The target is small ribosomal subunit protein uS10c.

Target sequence: MENINKNKIRIKLKTYNYKLLKISCDSIITAAKITNTKIIGPIPIPTRRKIYCVLRSPHVDKDSREHFEIKIHTKLIDIHKPSAKTIDALMKLNIPAGVEVEVKL

Starting minibinder sequence: GEEDDYEFLLKLFELFLKVQKSDDGEAMKEFIEAVKEIMRKSKNPEVKMIAKAAAKKVLKKKKKQ

This is the structural model for those sequences.
């Protein structure tokens, strides 16, 4: 925590599909392990819930109050002292479409 | 130095992900500029090879579309 420096990258993974999130995390962890890089995580972040309510016409139906719940799953992976080989391995990964990846220094 | 190469690679990785997830022409332009900067400024052949491979992958995916 006190070692905030240039030798750390933080990868944030966000998706609506937990299975894709797990696959992506496993891929990243494997790539880092192959290159002998220290990994912290995956760090679970509380799932964000977004609720969409569909407003209907004035005719009210008690049993059909339509709303959609969408869960956003987020995990963080910290990679310490990534080497050029580590970054190369990460770029060779095929992250599934539908997984949003953000990299922070 | 090595610190500069590290920063170049991280920037390239960030842009690589942006280009892979969107068809934004500005993101592609920024990615290409980052590759050119690495090829011009880095003295580390490993870093240059990584940048070239990333560019090849991006261009290959764009041709499929």

None of these binders was made or assayed, so every structure and binding effect described is a prediction.

## Design 1

E46Q and K57E changed the binder's helix 3. E46 had rested against target A84, while K57 hydrogen-bonded to target N94 and the backbone of M91, K92 and L93. The variant behaved as a compromised binder in the prediction and was dropped. It could not be placed reliably on the target. Lysine can donate hydrogen bonds to backbone carbonyls and glutamate cannot, which suggests a cause, although E46Q may have contributed.

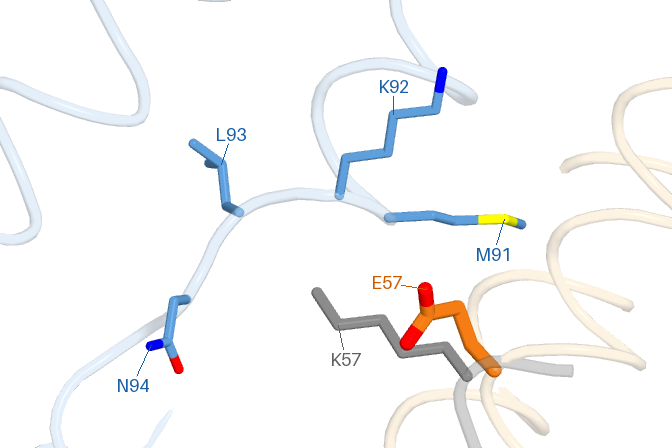
Binder mutation K57E near target M91, K92, L93 and N94, with the old side chain gray, the new one orange and target residues blue. Each close-up shows one of several predicted models, with close polar atoms joined by dashes; a bond that most other predictions lack is treated as absent in the text.

## Design 2

Y6I replaced a helix 1 tyrosine that touched target K6, N7 and P82 and hydrogen-bonded to the K6 backbone. A53R lengthened a helix 3 residue with no lasting contact. With both installed, the binder was predicted to be superior and became the parent sequence. I6 lay against target S83 and A84, while R53 formed a salt bridge with target D88 and leaned on K92 despite their like charges. Either the new nonpolar contact or the charge pair could explain the gain.

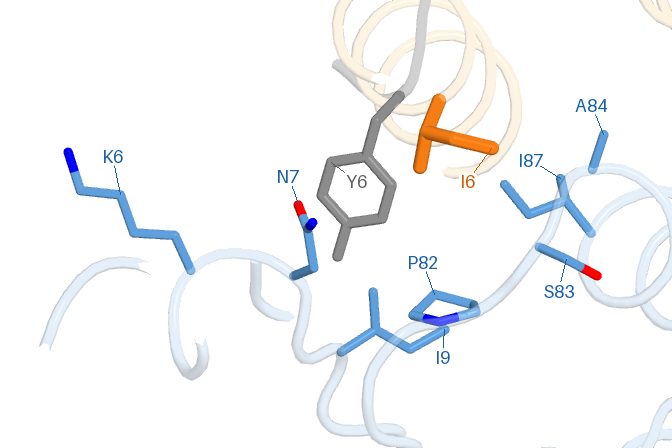
Y6I with target K6, N7, P82, S83 and A84.

## Design 3

D4E, K11R and K18L in helix 1 accompanied K29R in helix 2. Of the old residues, only K11 reached the target, grazing L105. This binder matched the parent sequence in predicted binding, and the mutations were not kept. None of the new side chains made a persistent contact, which probably explains the tolerance.

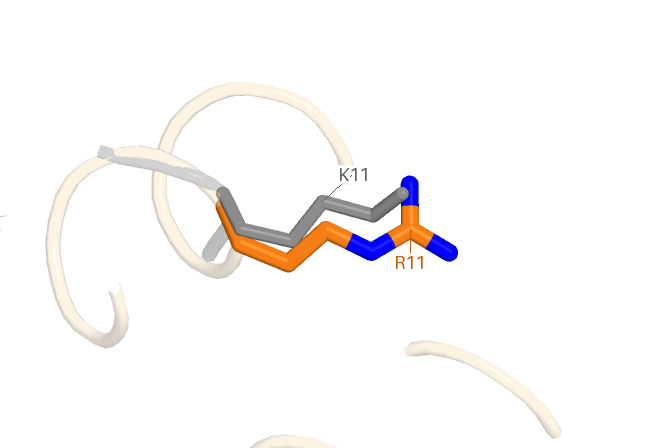
K11R, with no target residue near enough to draw.

## Design 4

F16A, E46I and R53D altered residues that touched target M91, K85 and the D88/K92 pair, respectively. The variant was modelled as a severely compromised binder and was discarded. All three positions lost contact, and binder K57 lost its hydrogen bond to target N94. Alanine was probably too short to cover M91, and aspartate could not pair with the equally negative D88.

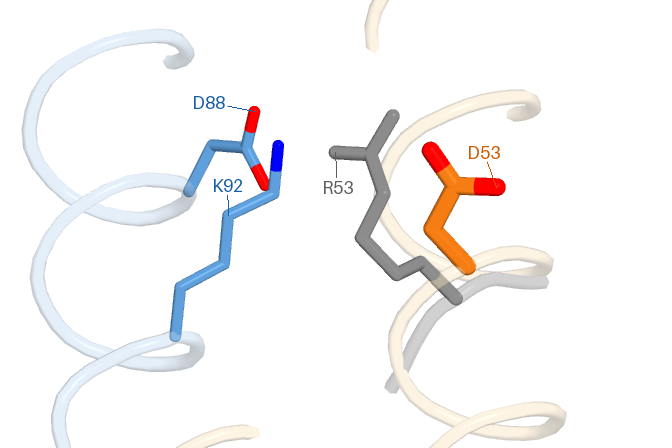
R53D with target D88 and K92.

## Design 5

L10Q, F13V and F16W in helix 1 came with V47A in helix 3. L10 had contacted target I9, I87 and L105; F13 had met L90, M91 and V103; F16 had covered M91; and V47 had only brushed A84. With these installed, predicted binding was far inferior, so the parent sequence stayed. No dependable binding arrangement emerged. Shrinking F13 while reshaping its neighbors plausibly spoiled the fit to this hydrophobic surface.

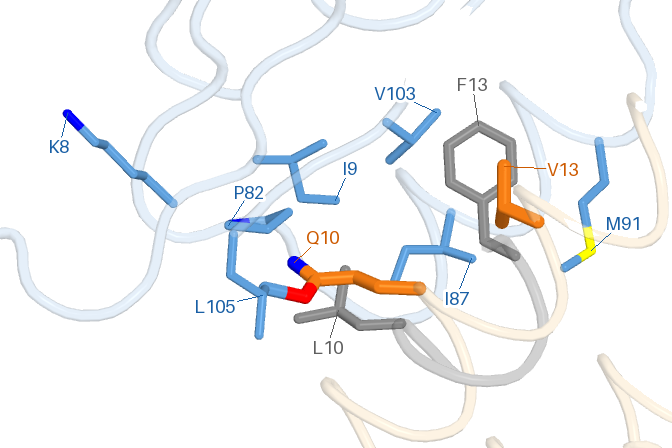
L10Q and F13V with target I9, I87, M91, V103 and L105.

## Design 6

R53Q removed the arginine paired with target D88, and K57R replaced the lysine bonded to target residues M91 through N94. This binder was computed to match the parent sequence, which was retained. Q53 only skimmed D88 and K92, and R57 rested on K92 without the former hydrogen bonds. The contacts do not explain the unchanged outcome, but it cautions against calling either polar interaction essential.

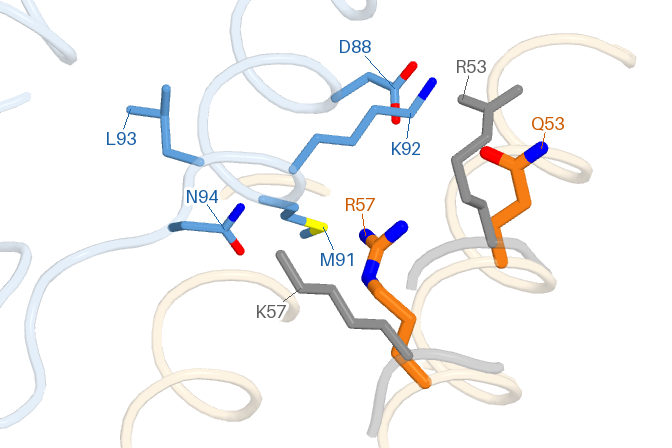
K57R and R53Q with target D88 and M91 through N94.

## Design 7

I6F and L10Y put aromatic rings into helix 1, where I6 had touched target S83 and A84, and L10 had touched I9, I87 and L105. The variant behaved as a weaker binder in the model and was set aside. Both rings kept those partners, and Y10 added a hydrogen bond to the target P82 backbone, but binder L9 lost target I87. The extra bulk may have disturbed the helix's seating: a new hydrogen bond did not guarantee a gain.

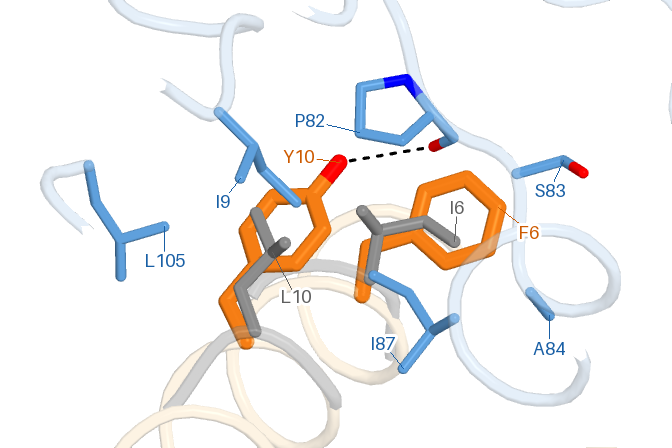
L10Y and I6F with target I9, P82, S83, A84, I87 and L105.

## Design 8

L10K, E14K and K21Q ran along helix 1. L10 had sat against target I9, I87 and L105, E14 had scarcely reached L105, and K21 had formed a salt bridge with E100. With this trio, the binder was expected to be superior, and it became the parent sequence.

K10 kept I9 and L105 while hydrogen-bonding to the backbone of target K6 and K8. K14 lay along target V103 and L105, Q21 touched V101 and bonded to its backbone, and binder F13 gained target I11. Lysine probably suited this surface because its hydrocarbon stem can cover nonpolar residues while its amine reaches polar groups. No mutation was tried alone, so the credit is shared.

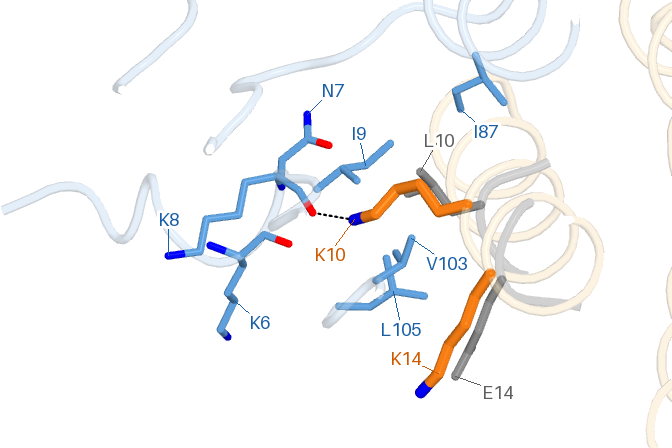
L10K and E14K with target K6, K8, I9, V103 and L105.

## Design 9

L12F, F13H, K14Y and F16M changed the middle of helix 1. L12 and F16 had flanked target M91, F13 had contacted I9, I11, L90, M91 and V103, and K14 had touched V103 and L105. This binder fell far short of the parent sequence in predicted binding and went no further. Its position on the target was uncertain. A polar histidine in so oily a site is a likely cause, though the other mutations confound that reading.

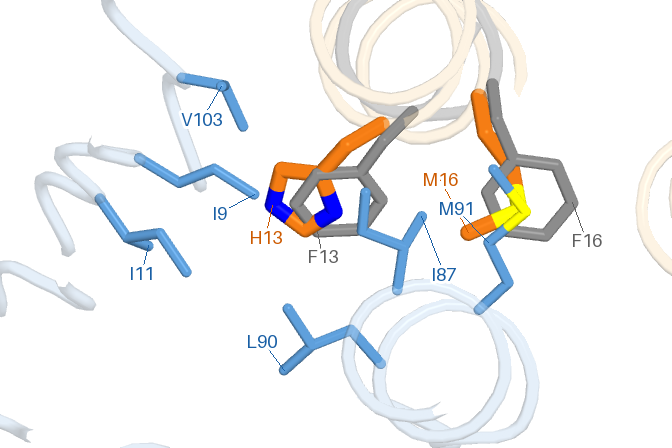
F13H and F16M overlaid on the parent pose, with target I9, I11, L90, M91 and V103.

## Design 10

L17V shortened a helix 1 residue touching target V103. Q20M, in the same helix, and P45E and A55H, in helix 3, changed residues with no sustained contact. The variant was modelled as an improved binder, and all four mutations were carried forward. V17 reached both target V101 and V103, and binder A54 gained target M91; the other new residues stayed off the target. Valine may have fitted the strand more closely, though indirect effects, such as replacing a helix proline, are also possible.

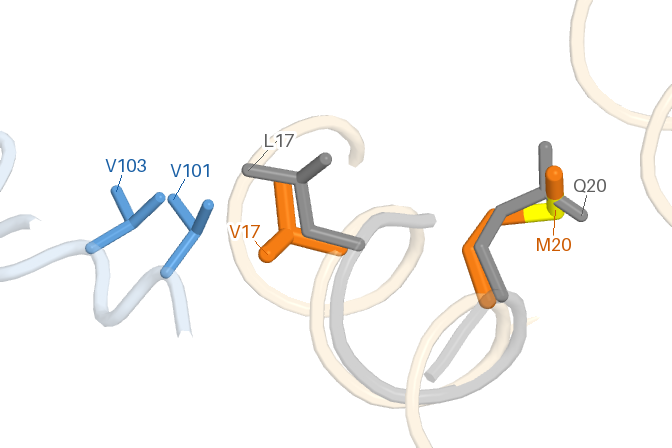
L17V and Q20M with target V101 and V103.

## Design 11

L9V, F13W and F16N altered helix 1. L9 had spanned target A84 and I87, F13 had occupied the hydrophobic patch between I9 and M91, and F16 had covered M91. With these installed, the binder was predicted to be inferior and was not kept. W13 retained phenylalanine's partners and added target I87, but V9 lost A84 and N16 left the target. Those losses may have outweighed any benefit from the larger ring.

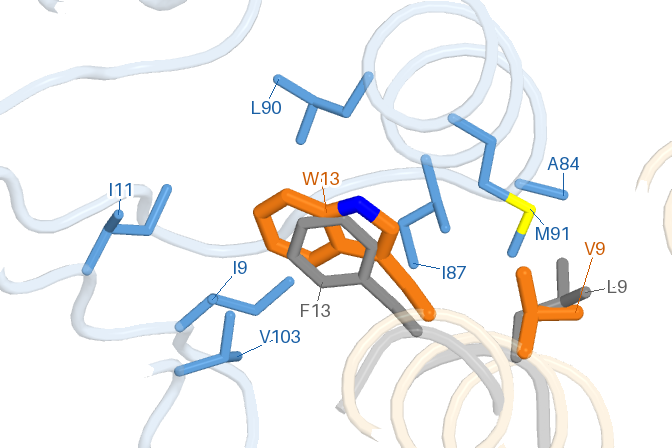
F13W and L9V with target I9, I11, A84, I87, L90, M91 and V103.

## Design 12

L9I, F16Y, Q21N and A54E came together. L9 had touched target A84 and I87, F16 and A54 had touched M91, and Q21 had bonded to the V99 and V101 backbone. This binder greatly underperformed the parent sequence in the prediction and was rejected. Y16 kept M91, but I9 lost A84 and the shorter N21 bonded only to V101. E54 sat near the like-charged target D88, and binder K57 lost its bonds to target K92 and L93. Repulsion may have shifted helix 3, compounding the losses in helix 1.

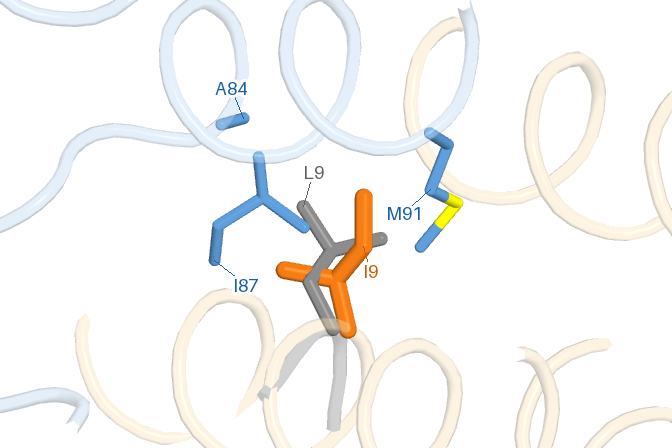
L9I with target A84, I87 and M91.

## Design 13

G1S changed the binder's first residue, while I32R and E37R changed helix 2. None of the old residues had steadily contacted the target. The variant behaved as an improved binder in the model and became the parent sequence. The new residues also made no lasting contact, and binder A54 lost target M91, so the contacts leave this gain unexplained.

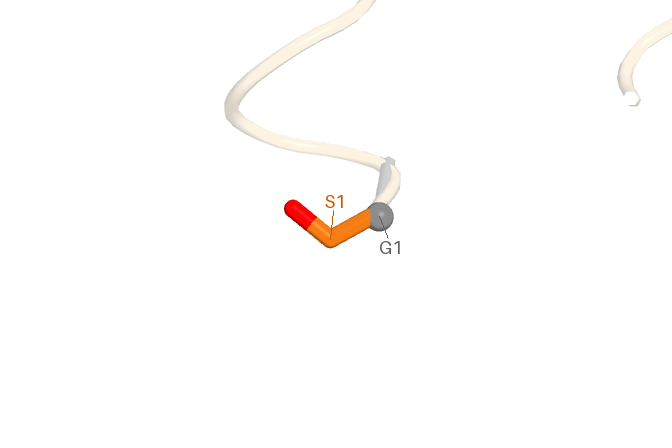
G1S, with no target residue close enough to show.

## Design 14

L9I, K10E and L12Q returned to helix 1. L9 had met target A84 and I87, K10 had bonded to the K6 and K8 backbone, and L12 had touched M91. With these in place, computed binding was inferior, and the parent sequence stood. I9 again lost A84. E10 lay against target I9, I87 and L105 without the backbone bonds, presumably because glutamate lacks a side-chain donor. Q12 still touched M91, though with a more polar surface.

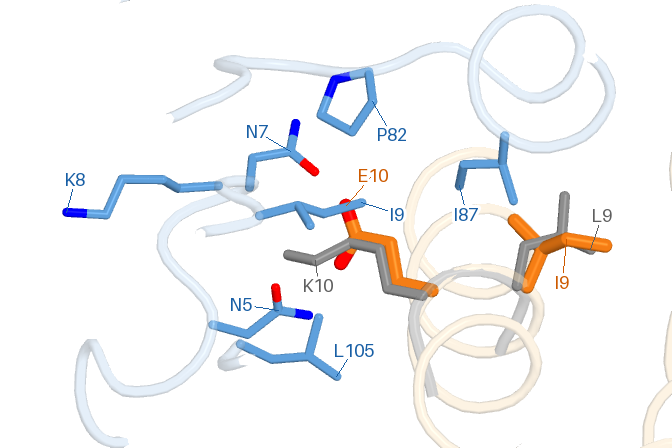
K10E and L9I with target K8, I9, P82, I87 and L105.

## Design 15

K10W and F13Y replaced the backbone-bonding lysine and central phenylalanine of helix 1. E46W and R53H replaced the helix 3 partners of target K85 and D88. This binder was predicted to underperform the parent sequence by a wide margin and was discarded. The model found no trustworthy placement. Removing both salt bridges, adding bulk and putting a hydroxyl into the hydrophobic patch could each have contributed.

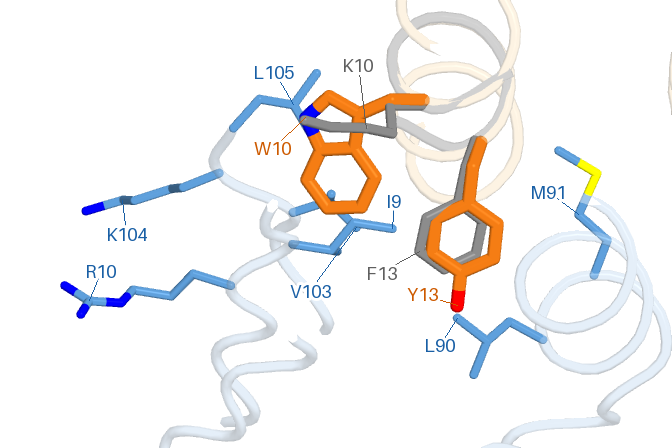
F13Y and K10W overlaid on the parent pose, with target I9, L90, M91, V103 and L105.

## Design 16

L9I, K10R, F13K and K57A changed residues contacting, respectively, target A84 and I87, the K6 and K8 backbone, the central hydrophobic patch, and M91 through N94. The variant was modelled as a badly compromised binder and was dropped. It had no well-defined position on the target. Burying a charge at position 13 would be costly, and alanine could not supply K57's hydrogen bonds, but neither effect was isolated.

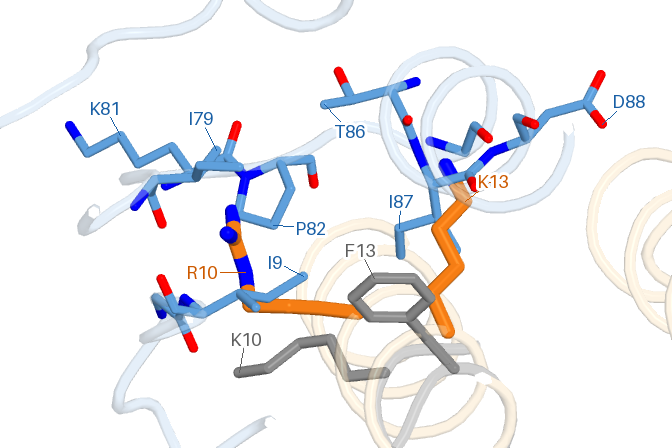
K10R and F13K overlaid on the parent pose, with target K8, I9, P82, A84 and I87.

## What the target favors

The best binder was design 13, which also carried the mutations of designs 2, 8 and 10. It was predicted to bind far better than the starting sequence, with a confidently modelled interface.

Final sequence: SEEDDIEFLKKLFKLFVKVMQSDDGEAMKEFREAVKRIMRKSKNEEVKMIAKRAHKKVLKKKKKQ

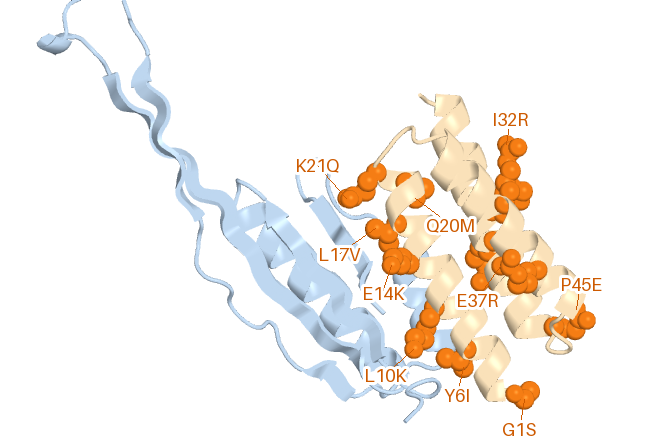
The final complex, with the target pale blue, the binder pale orange and side chains differing from the start as orange spheres.

The predictions favor a hydrophobic face on binder helix 1. At its center, F13 meets target I9, I11, L90, M91 and V103, while L12 and F16 cover M91. I6 and L9 lie near target A84, and V17 meets V101 and V103. Every design that changed binder position 9, 12, 13 or 16 fared worse, though always alongside other mutations.

Around that face, the predictions favor long side chains combining nonpolar contact with polar tips: binder K10 for the target K6 and K8 backbone, K14 along V103 and L105, and Q21 for the V99 and V101 backbone. On helix 3, I50 rests on target A84 and D88, E46 pairs with K85, R53 pairs with D88, and K57 bonds to M91 through N94, although Q53 with R57 did about as well.

The predictions argue against small or polar residues at binder positions 13 and 16, valine or isoleucine at 9, aromatic bulk at 10, and negative charge at 10, 53, 54 or 57.